Side-chain recognition between a nanobody and PTS lactose/cellobiose transporter subunit IIA

The target, PTS lactose/cellobiose transporter subunit IIA from Latilactobacillus curvatus, has the sequence MENMEEISFNIITYSGQAKANVMAAIDASRKFTGDKAEIEALVTEARNHLKTAQESHFKVLSQYAKDQVNIIDPLYMHAEDQMMSAETFLDFANELIETNIALYELRGRLK

The starting binder, a nanobody of 123 residues, has the sequence QVQLVESGGGLAKPGGSLRLSCVATGTISRILLMGWYRQAPGKDRELVAEIFEGGATNYADSVKGRFTISRDDAKNAVYLQMSDLKSEDTAVYYCNILEQFYEGGRRQYEPYWGQGTRVTVSS

Structure prediction before any mutation:
Amino acid sequence: MENMEEISFNIITYSGQAKANVMAAIDASRKFTGDKAEIEALVTEARNHLKTAQESHFKVLSQYAKDQVNIIDPLYMHAEDQMMSAETFLDFANELIETNIALYELRGRLK
Amino acid sequence: QVQLVESGGGLAKPGGSLRLSCVATGTISRILLMGWYRQAPGKDRELVAEIFEGGATNYADSVKGRFTISRDDAKNAVYLQMSDLKSEDTAVYYCNILEQFYEGGRRQYEPYWGQGTRVTVSS
Repeated sequence: MENMEEISFNIITYSGQAKANVMAAIDASRKFTGDKAEIEALVTEARNHLKTAQESHFKVLSQYAKDQVNIIDPLYMHAEDQMMSAETFLDFANELIETNIALYELRGRLK
Repeated sequence: QVQLVESGGGLAKPGGSLRLSCVATGTISRILLMGWYRQAPGKDRELVAEIFEGGATNYADSVKGRFTISRDDAKNAVYLQMSDLKSEDTAVYYCNILEQFYEGGRRQYEPYWGQGTRVTVSS
């Protein structure tokens, strides 16, 4: 097994970077003026950071499936929780972004 | 309880193709990882290919470019397309999955193995 502390740190770091990009994308969507380019770039960067975290997570899962070694490590468990939180946050953010864009369009019709 | 049903093994000639299938049945929460291992007579079991939830893959060097792994999450199935078969591919192939579920509020992981399907490559 590779160094679990290093794997866990990488997962936590890239998950946090993904969340930061997601927050920026949500903020951009609240200020939407008709051009999605900034929003799309931020979401794409968030997905790329999340992918890096997921690849580190994949190594742990592959080893567990192979060796059936039960891995109970509080730092790794925290890292996995942070990654799943980032995944969920991105999913909700996509829905919120669509809602903000729809609100912009509705406001245009009302006036 | 989870059961893995493997199919698609058999006899092939060198250069031929086979497609292995494995379907997981029973009460299954979330399948994080699906894969294929093989064991030739007198050898240790070795990873052939695996595919992660989300699509990332890993292949043994000896099969890269010849085998392709895929998964169908709607059917809880994993497939191994084997092409350009060689005599050294002769083995019993085992399906493997890793399930994630929650028990007593705690995250749990459980690996499952199939019974194996025999692949023979000979002239």

The site is largely helical. The target's Phe58, Leu61 and Ala65 offer nonpolar surface to the nanobody's three binding loops, CDR1, CDR2 and CDR3, while its Glu80 and Asp81 present negative charge to CDR3. Residues are numbered sequentially along each chain, without an antibody numbering scheme, and every change is in the binder. All structures are predicted, and the binding outcomes are computed from their interfaces rather than measured.

The first variant changes Glu50 to Arg in CDR2 and scores below the starting design. Glu50 lies against the target's Phe58 and hydrogen bonds to its Ser62. Arginine is longer and cannot accept a hydrogen bond as a carboxylate does, which may matter here, but the variant has no reliable modelled position on the target.

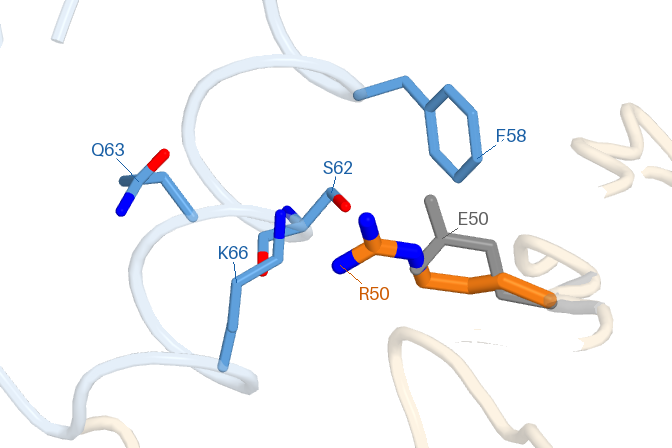
Glu50 to Arg, overlaid on the earlier pose near target Phe58 and Ser62, with the old side chain gray, the new one orange and target residues blue. Throughout, dashed lines are the polar contacts of just the one model drawn; the text goes by what most predictions agree on, which may be fewer bonds.

Changing Leu98 to Arg in CDR3 reduces predicted binding. The leucine rests on the target's Leu61 and Ala65, a nonpolar patch that probably accommodates a charge poorly. The arginine variant yields no dependable pose.

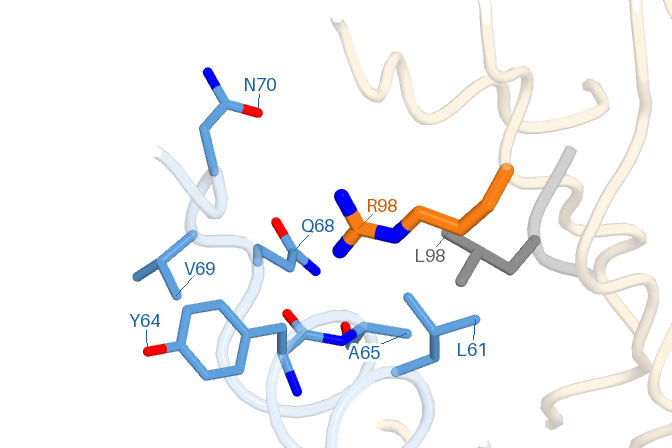
Leu98 to Arg, with target Leu61, Tyr64 and Ala65.

With Tyr109 changed to Phe, also in CDR3, predicted affinity is lower. Tyrosine touches the target's Leu61 and hydrogen bonds to its Glu80. Phenylalanine lacks only the hydroxyl, yet the binder's placement becomes uncertain, suggesting that this polar group helps anchor the loop.

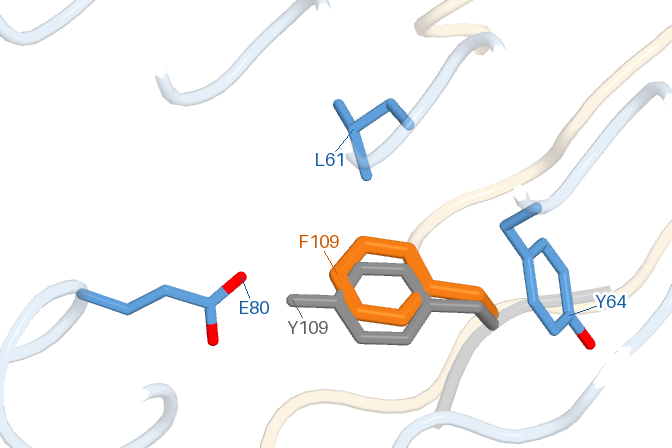
Tyr109 to Phe, with target Leu61, Tyr64 and Glu80.

Two CDR3 changes together, Arg106 to His and Tyr109 to Ser, are computed to be unfavorable. Arg106 has no consistent partner on the target, while serine at 109 has a hydroxyl but neither the ring nor the reach of tyrosine. No trustworthy pose emerges, and the two effects cannot be separated.

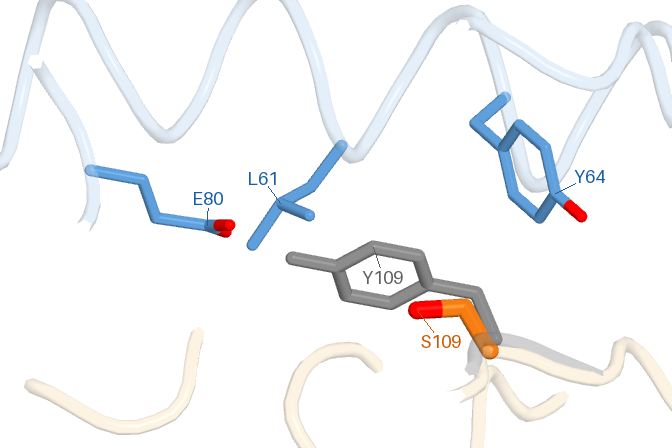
Tyr109 to Ser, overlaid on the earlier pose near target Leu61, Tyr64 and Glu80.

In CDR1, changing Leu32 to Phe decreases predicted affinity. Leu32 meets the target's Leu61, and a larger, rigid ring may not fit the same space, although the pose is too uncertain to tell. The starting design remains the best design so far.

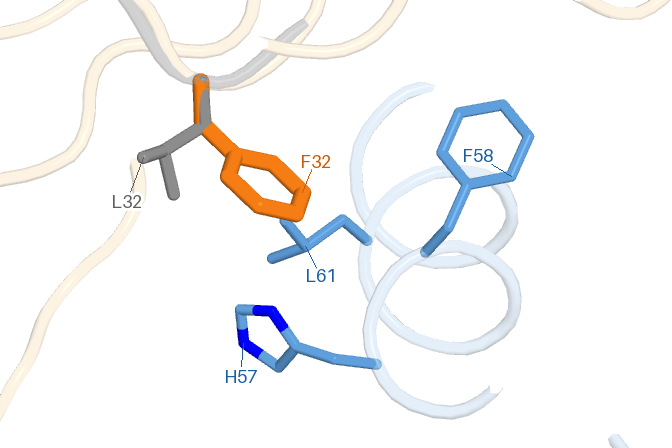
Leu32 to Phe, overlaid on the earlier pose near target His57, Phe58 and Leu61.

A variant changing Gln100 to Arg in CDR3 scores far above the starting design. Glutamine only grazes the target's Glu80 and Met84, whereas the longer, positive arginine forms a salt bridge with Glu80. Elsewhere, the binder's Leu33, Ala56 and Asn96 gain contacts with the target's Leu61, Phe58 and Ala65 backbone, respectively. The added charge pair appears to seat the whole interface better, and Arg100 is carried forward.

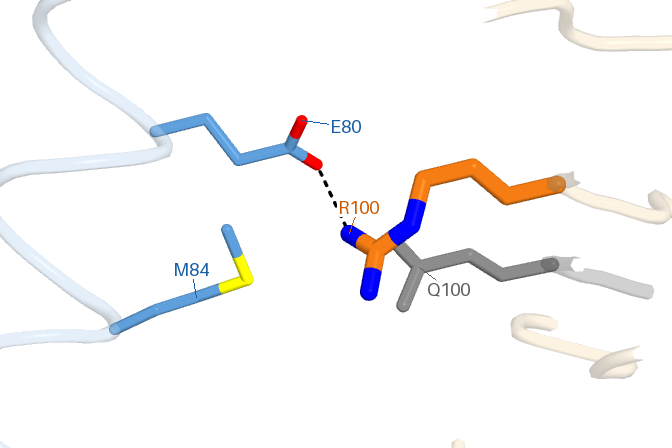
Gln100 to Arg, with target Glu80 and Met84.

When Gly54 in CDR2 is changed to Arg, predicted binding is improved. Glycine makes no lasting contact, but arginine lies along the target's Glu87 and forms a salt bridge with its Asp91, plausibly extending the interface onto unused acidic surface. The binder's Arg100 also picks up the target's Asp81, while a few other CDR3 contacts come and go. Arg54 is kept.

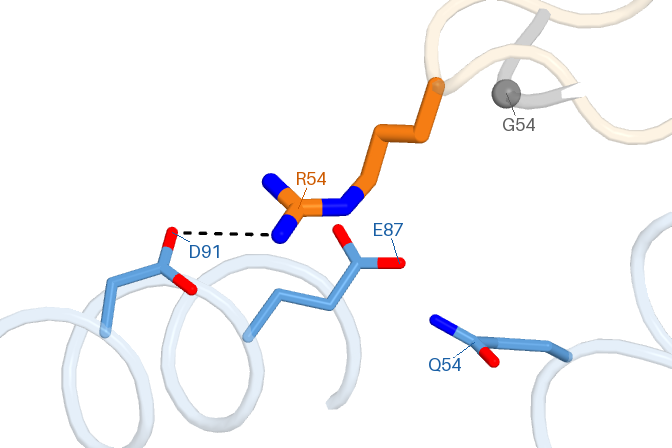
Gly54 to Arg, with target Gln54, Glu87 and Asp91.

Changing Phe52 to Leu in CDR2 along with Glu99 to Asp in CDR3 gives higher predicted affinity. Phe52 touches the target's Phe58 and Leu61, and the smaller leucine keeps only Phe58, but the binder's Leu33 and Glu50 gain contacts with that same ring. Position 99 has no regular partner in either form. Closer nesting around Phe58 is one possible explanation, though neither change is tested alone. Both enter the best design so far.

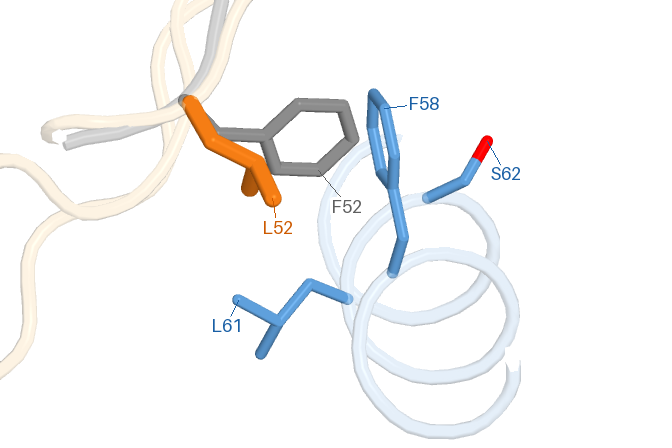
Phe52 to Leu, with target Phe58, Leu61 and Ser62.

The CDR3 pair Arg107 to Gly and Tyr109 to Trp greatly reduces predicted binding. Glycine gives up arginine's salt bridges to the target's Glu80 and Asp81. Tryptophan keeps a hydrogen bond to Glu80 and spreads onto the target's Val60, Tyr76 and Met77. The wider contact seemingly cannot repay the lost charge pairs, although the bulkier ring may carry its own cost.

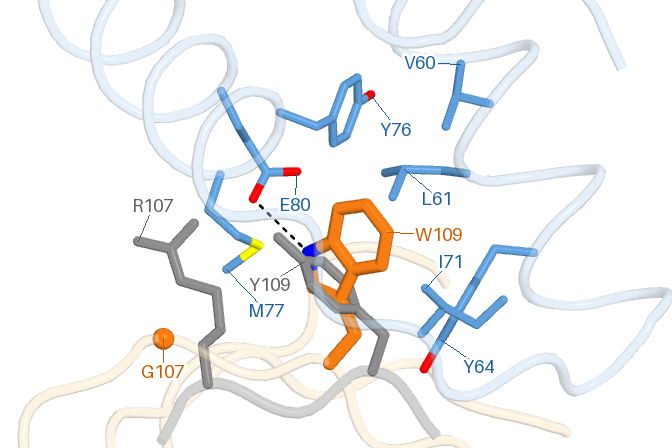
Tyr109 to Trp and Arg107 to Gly, with target Leu61, Tyr64, Tyr76, Met77 and Glu80.

Predicted binding is essentially unchanged when Thr57 in CDR2 is changed to Glu. Both side chains merely brush the target's Phe58, so this position seems peripheral enough to tolerate a charge. The change is not kept.

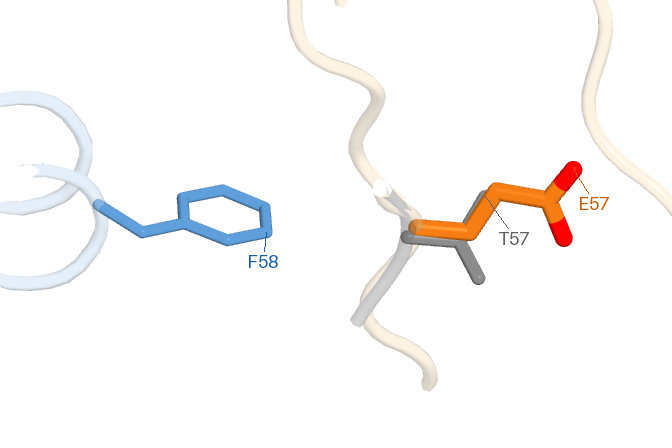
Thr57 to Glu, with target Phe58.

Glu53 to Met, also in CDR2, scores far below the best design so far. Methionine turns a marginal contact with the target's Met84 into real packing. However, the binder's Arg30 loses Met84, its Leu33 loses the target's Ser62, and its Arg54 loses a salt bridge to the target's Glu87. The new nonpolar contact may come at the price of displacing its neighbors.

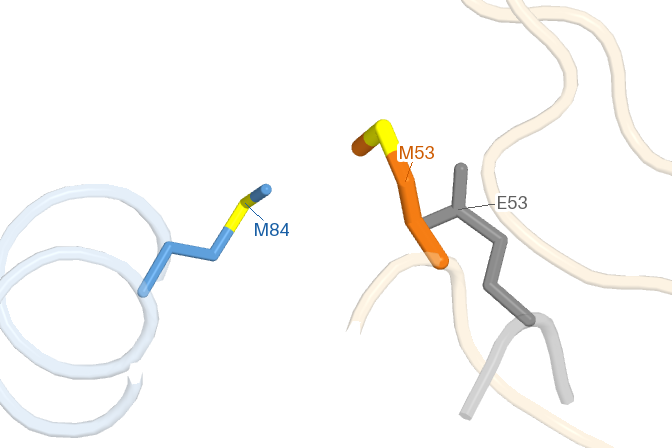
Glu53 to Met, with target Met84.

Changing Arg54 to Asn lowers predicted affinity. In the best design so far, this arginine pairs with both Glu87 and Asp91 of the target, whereas the short, neutral asparagine hardly reaches the target's Gln54 and Glu87. As with glycine, length and positive charge appear to be what is missing.

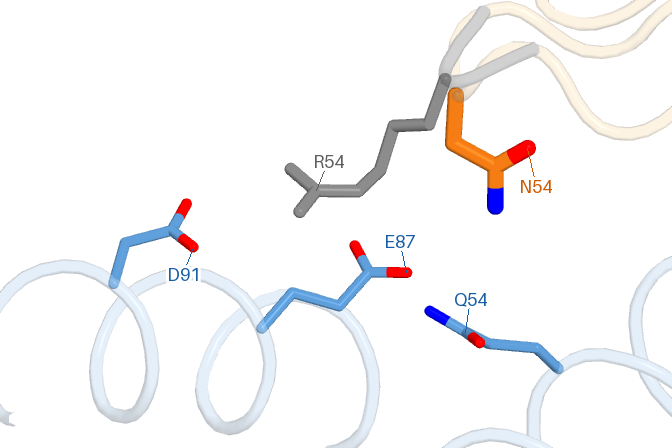
Arg54 to Asn, with target Gln54, Glu87 and Asp91.

Predicted affinity decreases sharply with Leu98 to Ser and Tyr109 to Asn together. Leu98 covers the target's Leu61, Tyr64 and Ala65, but serine only skims Ala65. Asparagine loses the tyrosine's contacts with the target's Leu61, Tyr64, Ile72 and Glu80, leaving a backbone hydrogen bond to the target's Asn70. Both changes strip away nonpolar contact, and either could account for the loss.

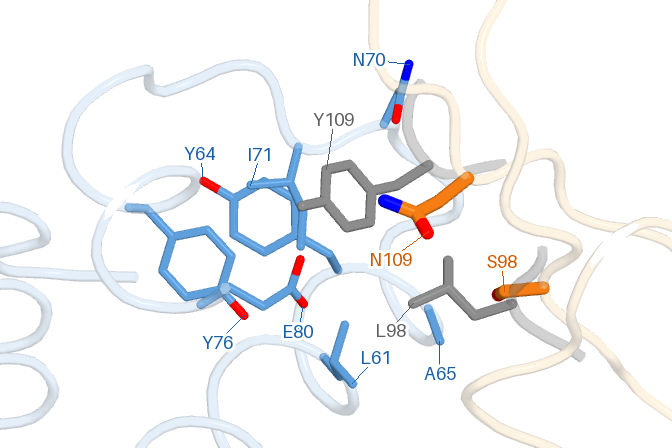
Tyr109 to Asn and Leu98 to Ser, with target Leu61, Tyr64, Ala65, Asn70 and Glu80.

Arg30 to Glu in CDR1, combined with Arg107 to Gln in CDR3, is computed to be strongly unfavorable. Position 30 loses its hold on the target's Met84. Gln107 still touches the target's Met77, but a single hydrogen bond to Glu80 replaces the salt bridges to Glu80 and Asp81. Together the changes make the binder more negative near an acidic surface, a likely cost that cannot be assigned to one alone.

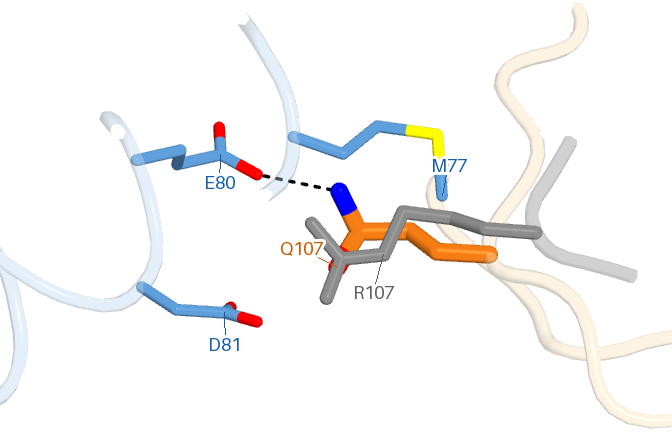
Arg107 to Gln, with target Met77, Glu80 and Asp81.

The change of Leu98 to Val gives much lower predicted affinity. Valine is also nonpolar, but it is one carbon shorter and scarcely meets the target's Leu61 and Ala65, losing Tyr64 altogether. The binder's Asn96 also loses its hydrogen bond to the Ala65 backbone. This patch appears to need leucine's reach as well as its hydrophobicity.

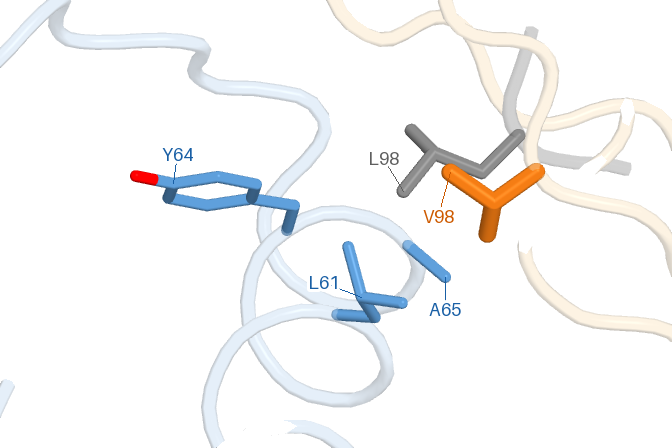
Leu98 to Val, with target Leu61, Tyr64 and Ala65.

A variant combining Arg54 to Asn with Asn96 to Leu in CDR3 scores below the best design so far. Asn54 makes one hydrogen bond to the target's Glu87 in place of two salt bridges. Leu96 stays against the target's Ala65 but cannot hydrogen bond to its backbone. Since Asn54 alone also reduces predicted binding, the effect of Leu96 is unclear.

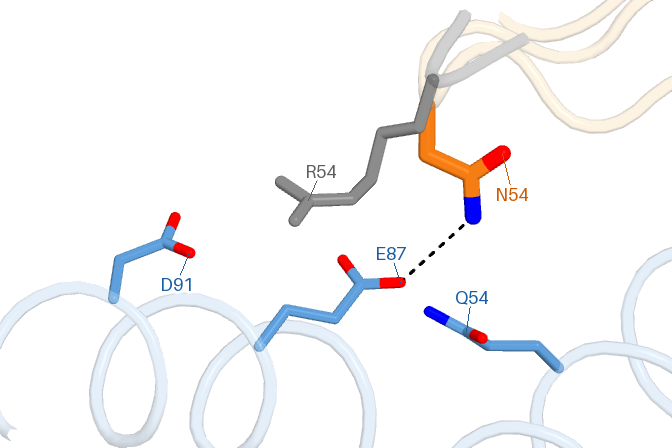
Arg54 to Asn, with target Gln54, Glu87 and Asp91.

Leu98 to Arg, now made in the best design so far, reduces predicted binding by a large margin. Arginine keeps contact with the target's Ala65 and hydrogen bonds to its Asn70, but abandons its Leu61 and Tyr64. As with valine, leaving this nonpolar patch poorly covered is the probable cause.

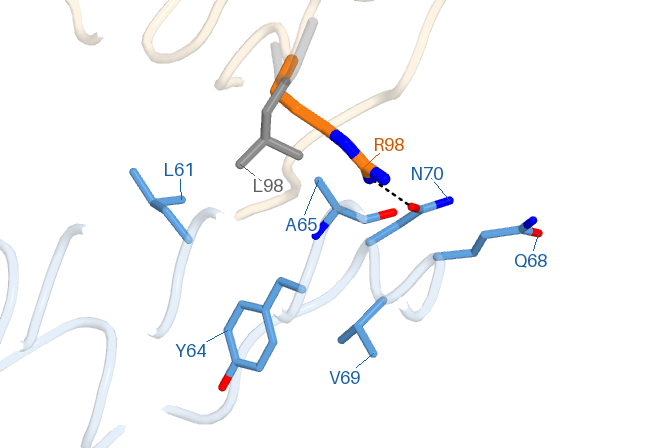
Leu98 to Arg, with target Leu61, Tyr64, Ala65 and Asn70.

With Arg54 to Glu and Tyr109 to Leu, predicted affinity is far lower. Glu54 makes no stable contact and may be repelled by the target's Glu87 and Asp91. Leu109 retains the target's Tyr64 and Ile72 but loses Leu61 and the hydrogen bond to Glu80. The binder's Arg100 also parts from the target's Asp81. Both changes plausibly contribute.

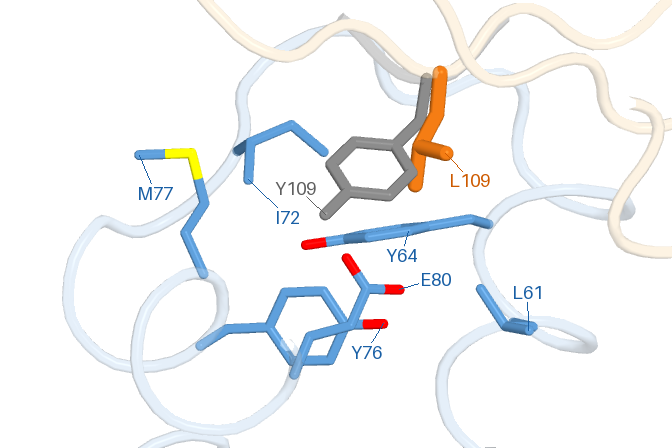
Tyr109 to Leu, with target Leu61, Tyr64, Ile72 and Glu80.

Changing Pro111 to Ala in CDR3 leaves predicted affinity about the same. Proline lies against the target's Ala65 and Gln68. Alanine keeps the first contact and makes a backbone hydrogen bond to Gln68, perhaps offsetting the lost packing. The change is not carried forward.

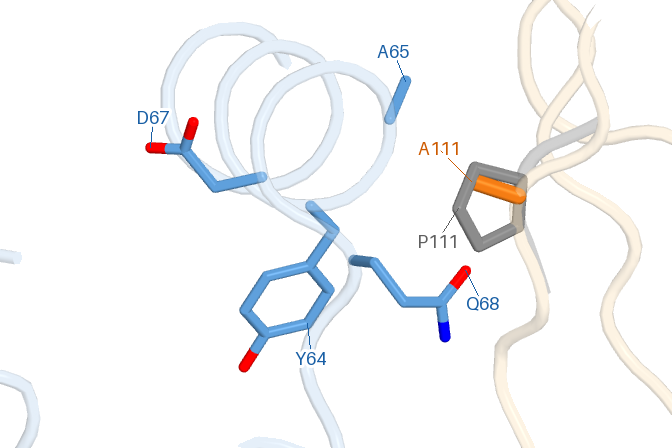
Pro111 to Ala, with target Ala65 and Gln68.

The best design overall carries Phe52 to Leu, Gly54 to Arg, Glu99 to Asp and Gln100 to Arg. It scores far above the starting design, and its interface is predicted with confidence.

Its sequence is QVQLVESGGGLAKPGGSLRLSCVATGTISRILLMGWYRQAPGKDRELVAEILERGATNYADSVKGRFTISRDDAKNAVYLQMSDLKSEDTAVYYCNILDRFYEGGRRQYEPYWGQGTRVTVSS

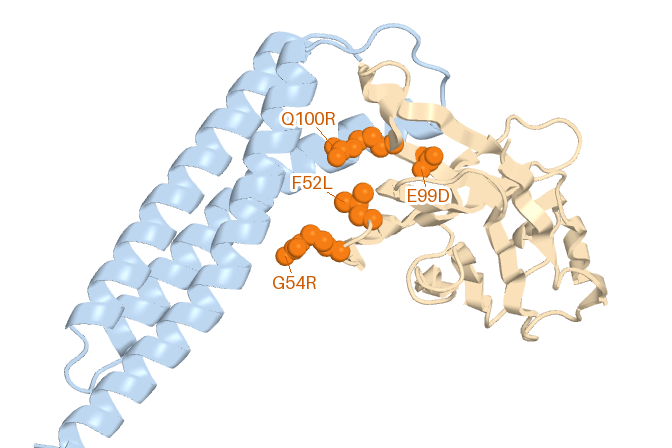
The final complex, with the target pale blue, the binder pale orange and the side chains that differ from the start as orange spheres.

Against this target, the predictions favor long, positive side chains facing the acidic residues. The binder's Arg100 and Arg107 pair with the target's Glu80 and Asp81, and its Arg54 with the target's Glu87 and Asp91. The evidence is direct for positions 100 and 54, whereas Arg107 is only changed alongside other residues.

On the nonpolar surface, the predictions favor close fit over bulk. The binder's Leu98 covers the target's Leu61, Tyr64 and Ala65, while its Leu32, Leu33 and Leu52 gather around the target's Phe58 and Leu61. The binder's Tyr109 joins the two regions, with a ring for packing and a hydroxyl for the target's Glu80, and its Glu50 supplies a hydrogen bond to the target's Ser62. Binder positions 57 and 111 tolerate the changes tried. The computed results argue against neutral or acidic residues in place of the interface arginines, a shorter or charged residue at 98, loss of the hydroxyl at 109, phenylalanine at 32, arginine at 50 and methionine at 53.